# Mutating a minibinder against TrmD

The target is the bacterial tRNA (guanine-N(1)-)-methyltransferase, TrmD.

Target sequence: MDNLYIALVHYPVVNKKNKTIGSALTTIDMHDIARASMTFGVKRVYVITPFQDQADLAHEVIRHWTQGAGSRLNPSRKQALELIRVADTFEAAVQQIQAEHNRPVVTIATSARMNQKTISPHALKQKQRSDTPCLLIFGTAWGLADELINQCDMQLDPITGPGDYNHLSVRSAASIYLDRLMNG

Starting binder: VSREERRELVRQLEKFEESAREALEKVRKFERDDNNDERDLLSIIYSIERAIHFLTSVEELLEYIRRE

A model of the two together, with the target as the first chain:
């Protein structure tokens, strides 16, 4: 998959009562997802938030590590954080990718919940041409809002273990899916 | 340790201190205020995450200096 993109969605997501909310950006998510994305050859990571203070924080982190003191200390971290773009909405990120390729992007939701028929990472990789632009979409908080999942072209199988514990951090989920898609 | 590295360490710690103080002020207001909402919580988290950002910068600068 030569044109894989990631969206980290902070709105619309749900709380534990299934109410649509916006979630807070964390700097550890930015660092870890950027580093995993650089490792696995992701083209770009979109941080999705409509809230100005959240966007300002994301830009402050990016500037420090790509242009500021952090860039001189850690050139490899600079490379990873250069993958991050901030977008106001999920739709804005989709439109940017589609404009770049002059074709539809394939949107692929992730969720611990089974909202629709899912596909394995192996089957997804076999179904798509290597040059097809694909957007892999992660929710923070208690996950993507159901209406966003239902708009996506497909959903990946949830990551499961041998028991009932199903609470991977988004950073861990992203790394696992990326490894299964790129190396599996 | 270069003079510039020592100056940068001071600057990053000062930014951390300022950001941590701002976070504490917001938490104190949140504790006193009977009418809090989700935006107040997001504002607190924003300040805490900024403080974490500057502290991370300090930790990585110290590790860089130590390895040289």
């Amino acid at each position: 998959m030569d044109n894989l993109y990631i969206a980290l969605v902070h709105y619309p997501v749900v709380n534990k009562k299934n109410k649509t909310i916006g979630s807070a950006l964390t700097t550890i998510d930015m660092h870890d997802i950027a580093r995993a994305s650089m490792t696995f050859g992701v083209k770009r990571v979109y941080v999705i938030t409509p809230f100005q203070d959240q966007a300002d924080l994301a830009h402050e982190v990016i500037r420090h590590w790509t242009q500021g003191a952090g860039s001189r200390l850690n050139p490899s971290r600079k490379q990873a954080l250069e993958l991050i773009r901030v977008a106001d909405t999920f739709e804005a990120a989709v439109q940017q990718i589609q404009a770049e390729h002059n074709r539809p992007v394939v949107t692929i939701a992730t969720s611990a919940r089974m909202n629709q028929k899912t596909i394995s990472p192996h089957a997804l990789k076999q179904k798509q041409r290597s040059d097809t632009p694909c957007l892999l979409i992660f929710g923070t908080a208690w996950g993507l809002a159901d209406e966003l999942i239902n708009q996506c072209d497909m959903q990946l199988d949830p990551i499961t273990g041998p028991g009932d514990y199903n609470h991977l951090s988004v950073r861990s989920a992203a790394s696992i899916y990326l490894d299964r898609l790129m190396n599996g | 340790v270069s003079r510039e590295e020592r100056r940068e360490l001071v600057r990053q710690l000062e930014k951390f201190e300022e950001s941590a103080r701002e976070a504490l002020e917001k938490v104190r207001k949140f504790e006193r205020d009977d009418n809090n909402d989700e935006r107040d919580l997001l504002s607190i988290i924003y300040s805490i995450e900024r403080a974490i950002h500057f502290l991370t910068s300090v930790e990585e600068l110290l590790e860089y200096i130590r390895r040289e």

All structures and effects here are computed, not measured, and come from comparing predicted interfaces.

1. What does E49→N/S57→A do in the binder's second helix, where E49 touches target T26 and L57 and hydrogen-bonds to T27, and S57 hydrogen-bonds to target H64? Prediction: The pair boosts binding. N49 now hydrogen-bonds to the backbone of target L25, A57 still rests against H64, and binder F54 gains contact with target E60. The shorter, neutral amide may suit the target loop better, though either mutation could be responsible. This candidate becomes the reference, the design that subsequent candidates build on and must beat.

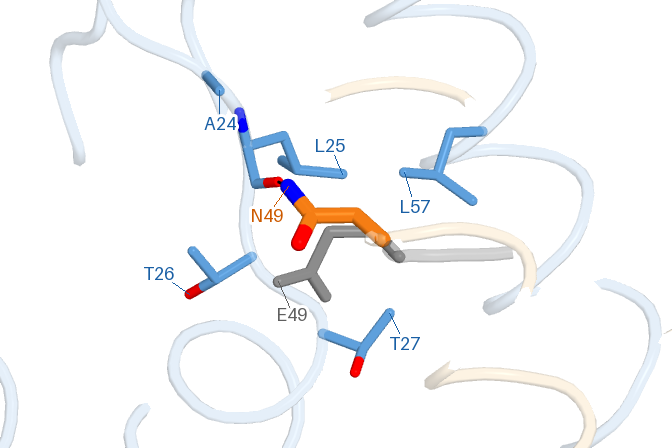
E49→N beside target L25, T26 and T27, with the old side chain gray, the new one orange and target residues blue. Only one of the repeated predictions is pictured each time, with dashes for its possible hydrogen bonds; the discussion ignores those that don't recur across predictions.

2. How does L42→F/R50→V/E60→L fare? Binder L42 touches target A24, F51 and Q54, while R50 and E60 form salt bridges with target E60 and R77 and touch L57 and W65, respectively. Prediction: Binding diminishes sharply, and the binder has no reliable placement. Removing the charges behind those bridges is a plausible cause.

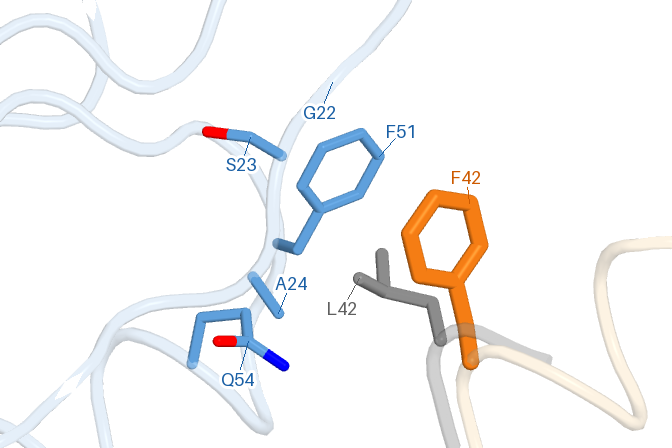
L42→F near target A24, F51 and Q54.

3. What happens with Y46→F, which removes the hydroxyl from a binder ring lying against target D53 and L57? Prediction: This alone greatly diminishes binding, leaving no convincing bound arrangement. The hydroxyl may suit the polar surroundings of D53, although the reference shows no hydrogen bond there.

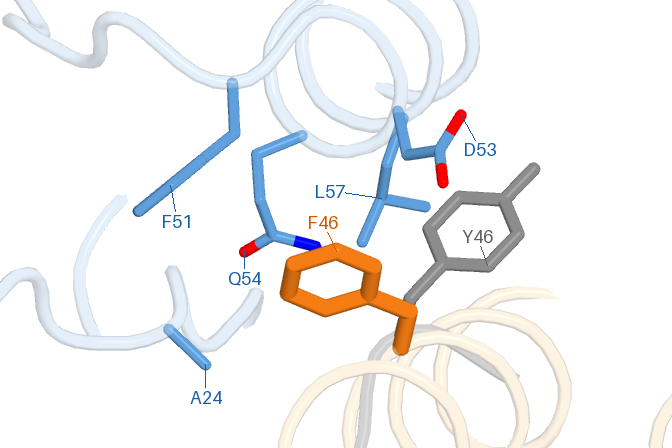
Y46→F beside target D53, Q54 and L57.

4. What about Y46→W/Y64→F, changing that same ring and the binder tyrosine against target L73? Prediction: Binding is expected to diminish steeply. W46 touches target D53, Q54 and L57 and hydrogen-bonds to the D53 backbone, while F64 stays against L73. These reasonable-looking contacts do not explain the loss.

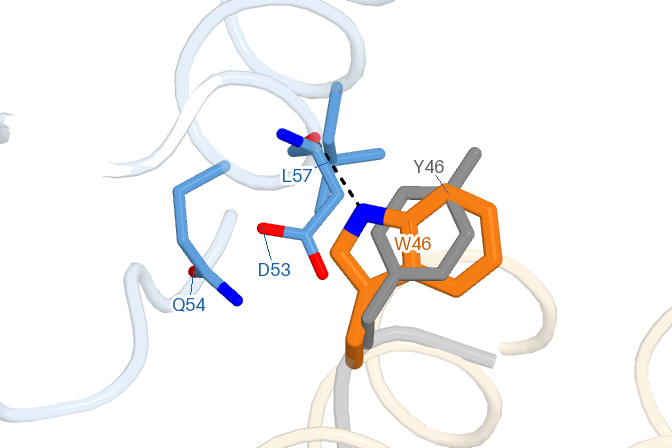
Y46→W with target D53, Q54 and L57.

5. How does the binder respond to E8→I/Y46→R/H53→R? Its first-helix E8 touches target A69, Y46 meets target D53 and L57, and H53 lies against target V61 and H64. Prediction: Binding is much diminished, and the docking becomes uncertain. Flexible, charged arginines may be poor substitutes for rings beside the target's nonpolar L57 and V61.

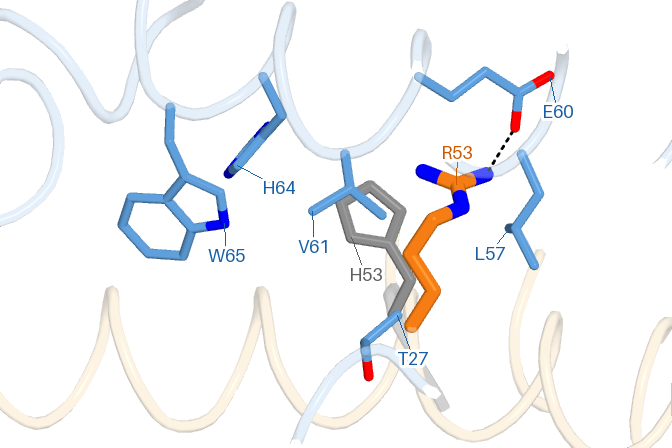
H53→R near target V61, H64 and W65.

6. What follows from N49→L, at the binder residue that hydrogen-bonds to the backbone of target L25? Prediction: The mutation strongly diminishes binding, and no dependable complex emerges. Leucine is similar in size but its side chain cannot hydrogen-bond, suggesting that this site needs a polar partner.

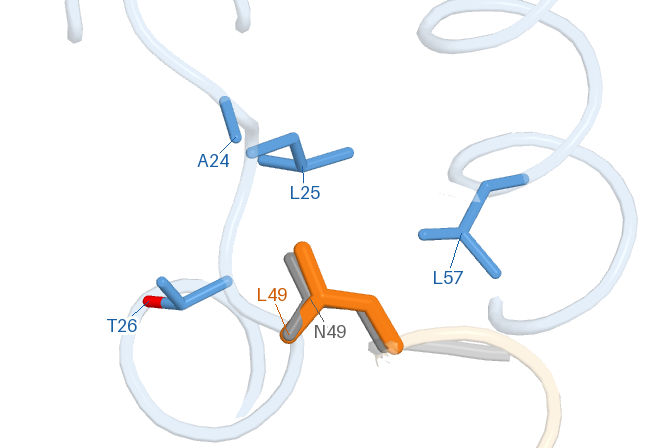
N49→L beside target A24, L25 and T26.

7. What does R50→F/F54→Y change? Binder R50 touches target L57 and forms a salt bridge with target E60, which F54 also contacts. Prediction: Modelled binding diminishes substantially. F50 lies against target D56, L57 and E60, and binder H53 gains a hydrogen bond to that glutamate. However, the bridge is gone, L42 leaves target A24 and F51, and Y46 leaves target L57. These losses probably outweigh the gains.

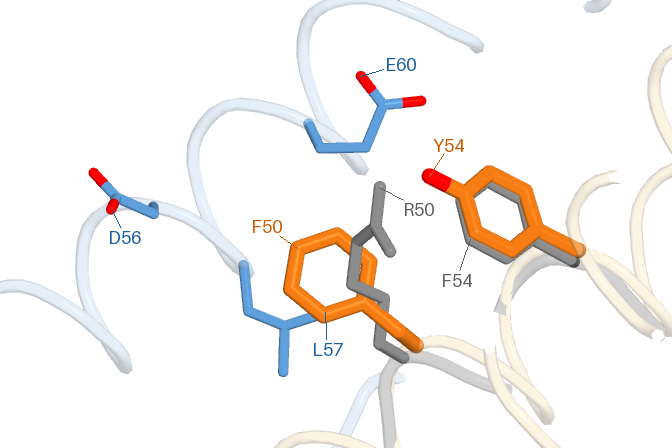
R50→F/F54→Y with target D56, L57 and E60.

8. What is the effect of H53→K alone, where the binder's histidine meets target V61 and H64? Prediction: Lysine diminishes binding severely, and the binder's position is unresolved. Together with the arginine candidate, this suggests that a long, charged chain cannot replace a flat ring here.

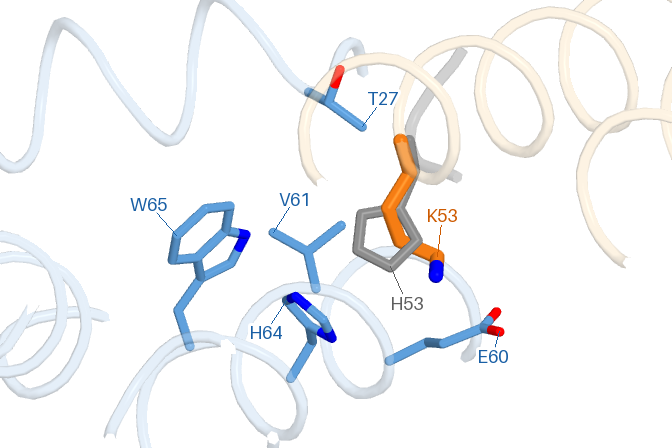
H53→K near target E60, V61 and H64.

9. What comes of H53→F/F54→L/E60→A? Binder H53 touches target V61 and H64, F54 touches target E60, and the binder's own E60 meets target W65 and pairs with R77. Prediction: The combination boosts binding and becomes the reference. F53 keeps the histidine's contacts and adds target T27 and E60. L54 only grazes target E60, which R50 now lies against, and A60 retains W65 without the salt bridge. Broader aromatic packing may drive the gain, but no mutation is tested alone.

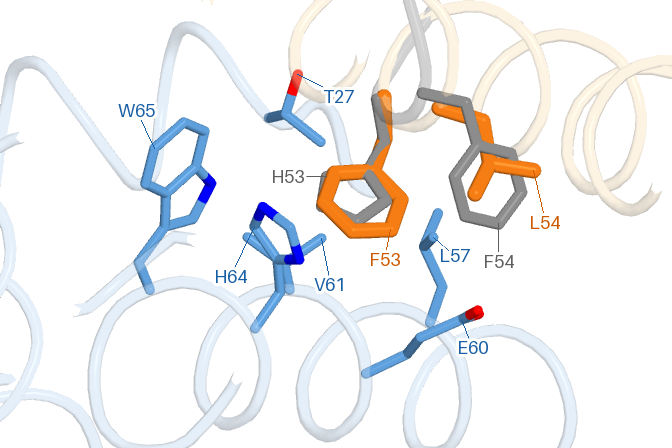
H53→F/F54→L among target T27, E60, V61 and H64.

10. Where does R39→K/F53→L/L54→R lead? Binder R39 touches target F51, F53 sits among target T27, E60, V61 and H64, and L54 skims target E60. Prediction: Binding diminishes greatly, with no trustworthy docked structure. Losing the ring at 53 would fit the earlier results, although the other mutations may contribute.

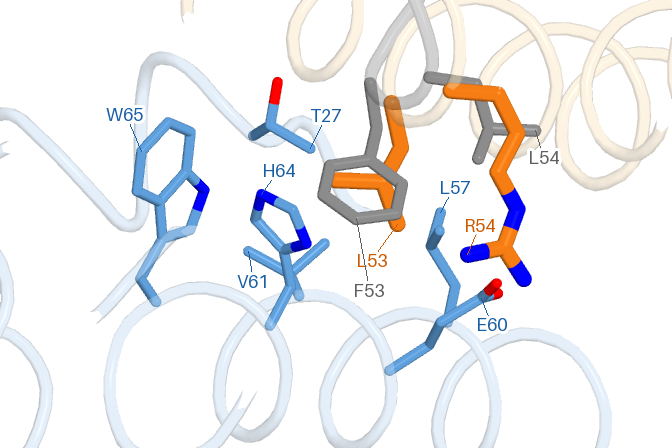
F53→L/L54→R, overlaid on the earlier design's pose, near target T27, E60, V61 and H64.

11. How does L42→I/S43→A/A57→I compare? Binder L42 contacts target S23, A24 and F51, S43 brushes target D53, and A57 rests on target H64. Prediction: Heavily diminished binding is expected, and the binder cannot be placed with confidence. Isoleucine branches close to the backbone and may fit poorly at 42, at 57 or at both.

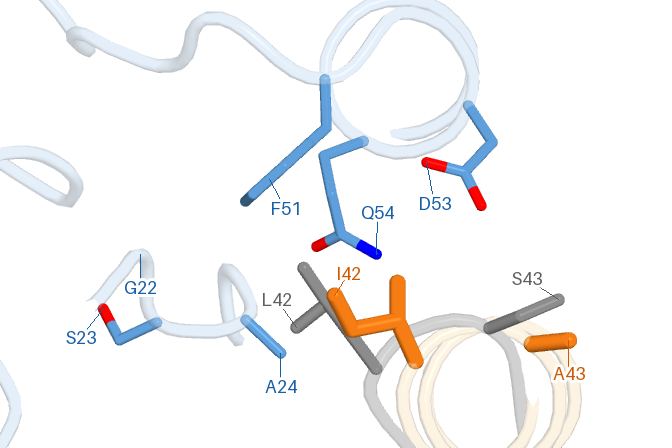
L42→I/S43→A beside target S23, A24, F51 and D53.

12. What does R39→Q do to a binder whose arginine lies against target F51? Prediction: It diminishes binding by a wide margin. Q39 scarcely reaches F51, and binder L42 loses target S23. Arginine's length and flat, charged tip may suit the aromatic ring better.

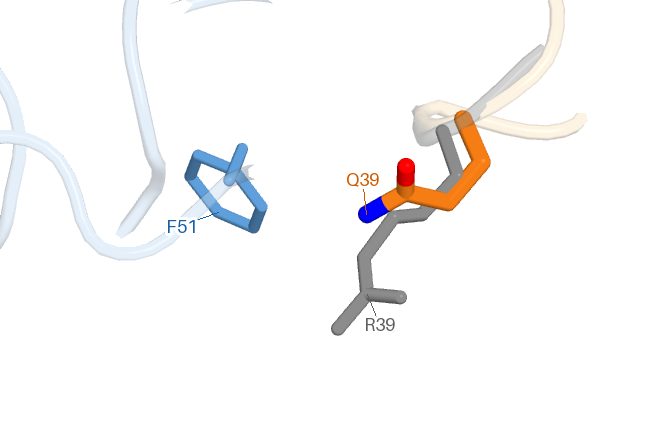
R39→Q next to target F51.

13. And I45→Q, at a binder residue resting on target A24? Prediction: Glutamine boosts binding, making this the new reference. Q45 still touches A24, so the contacts offer no clear explanation. A polar side chain may simply be more comfortable beside this target loop.

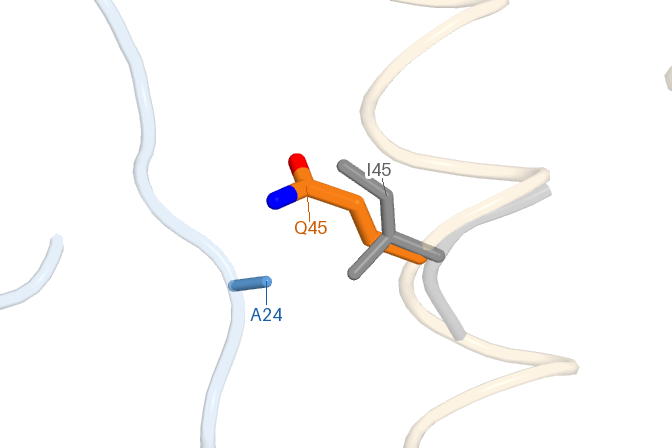
I45→Q next to target A24.

14. What results from E8→Q/L42→Q/Y64→L? Binder E8 touches target A69, L42 now spans target G22, S23, A24, F51 and Q54, and Y64 meets target L73. Prediction: Binding diminishes markedly. Q42 keeps only F51 and Q54, Q8 grazes target R72, and L64 touches R72 and L73. Binder E63 gains L73, but A60 and L61 lose target W65 and L73, respectively. Both ends of the interface appear to loosen.

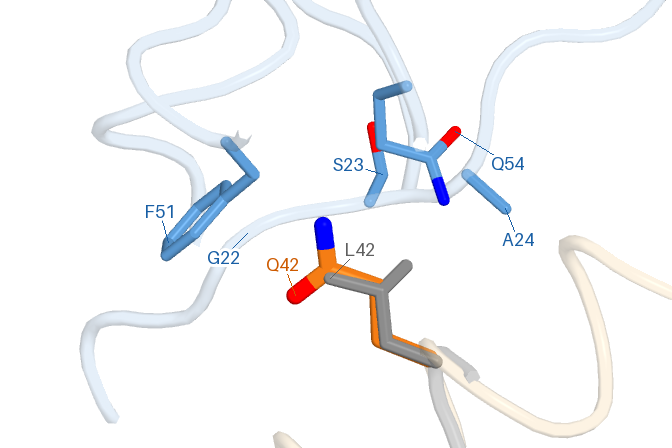
L42→Q with target G22, S23, A24, F51 and Q54.

15. What about Q12→L/F30→I in the binder's first helix, where Q12 lightly touches target H64 and A69 and F30 has no consistent target contact? Prediction: Binding is essentially unchanged, so the reference stays. L12 brushes only H64 and I30 makes no lasting contact, suggesting that both positions are peripheral.

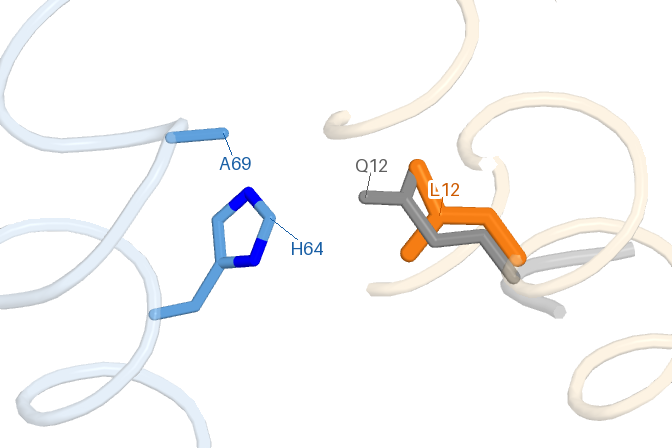
Q12→L near target H64 and A69.

16. How does S2→T/Q12→L/D37→T perform, combining the same Q12 mutation with changes to binder loop residues that lack stable target contacts? Prediction: Binding holds about level, and the mutations are not kept. Neither threonine engages the target and L12 again skims H64, which probably leaves the main interface undisturbed.

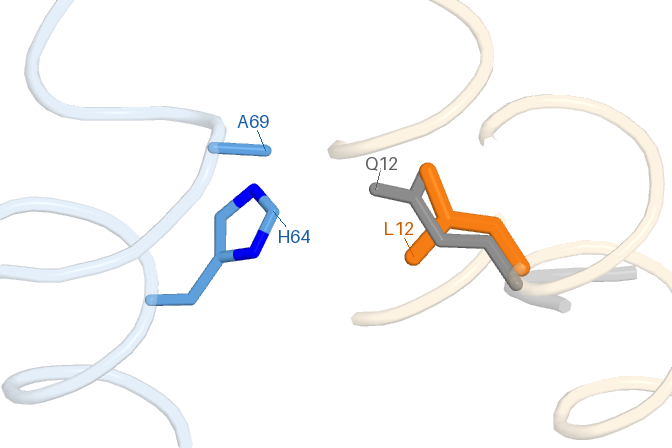
Q12→L alongside target H64 and A69.

17. What happens with N49→L/I52→Q/A57→I? Binder N49 hydrogen-bonds to the backbone of target L25, I52 grazes target T27, and A57 contacts target H64. Prediction: The set diminishes binding drastically, leaving no well-defined complex. N49→L was damaging alone and could be sufficient here, so little can be inferred about the other mutations.

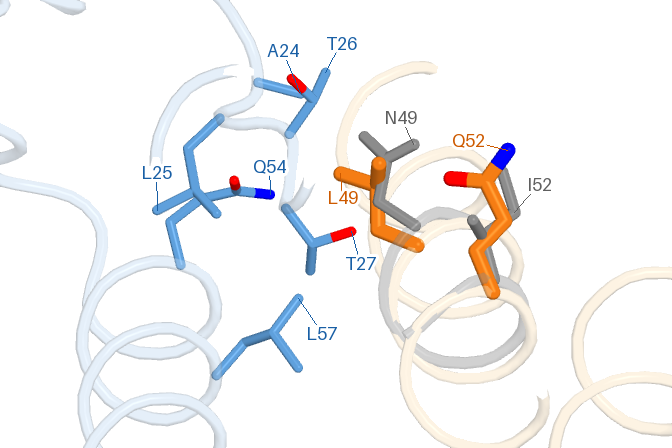
N49→L/I52→Q beside target L25, T26 and T27.

The best design is candidate 13, which carries I45→Q/E49→N/H53→F/F54→L/S57→A/E60→A and is predicted to bind far better than the starting binder.

Final sequence: VSREERRELVRQLEKFEESAREALEKVRKFERDDNNDERDLLSIQYSINRAIFLLTAVEALLEYIRRE

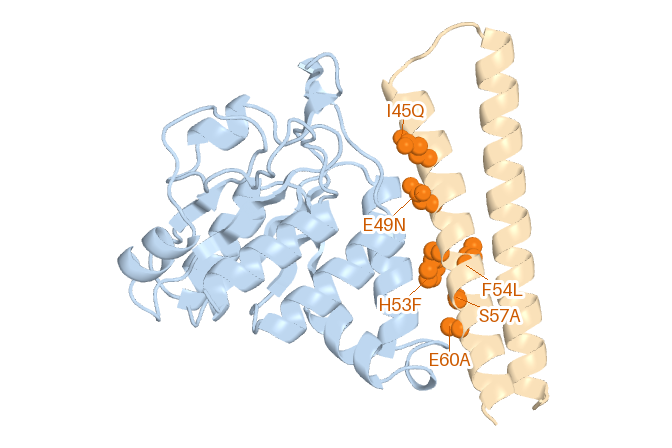
The final complex, with the target pale blue, the binder pale orange and side chains that differ from the start as orange spheres.

The predictions favor an interface carried by the binder's second helix. Toward one end, they prefer leucine at binder position 42, against target G22 to A24, F51 and Q54, with arginine over glutamine at 39. Along the target loop they favor neutral amides: binder Q45 beside A24, and N49 hydrogen-bonding to the L25 backbone.

In the middle, they favor tyrosine specifically at 46, against target D53 and L57, and arginine at 50 for its salt bridge to target E60. Phenylalanine at 53 and alanines at 57 and 60 cover target V61, H64 and W65, though their support comes from combined mutations. Binder L61 and Y64 complete the surface against target L73.

The clearest things to avoid are removing the hydroxyl at binder position 46, putting leucine at 49 and putting a long positive side chain at 53. Candidates that replace L42 or R50, or enlarge A57, also have much weaker predicted binding, always alongside other changes. The mutations tried at binder positions 2, 12, 30 and 37 make little predicted difference.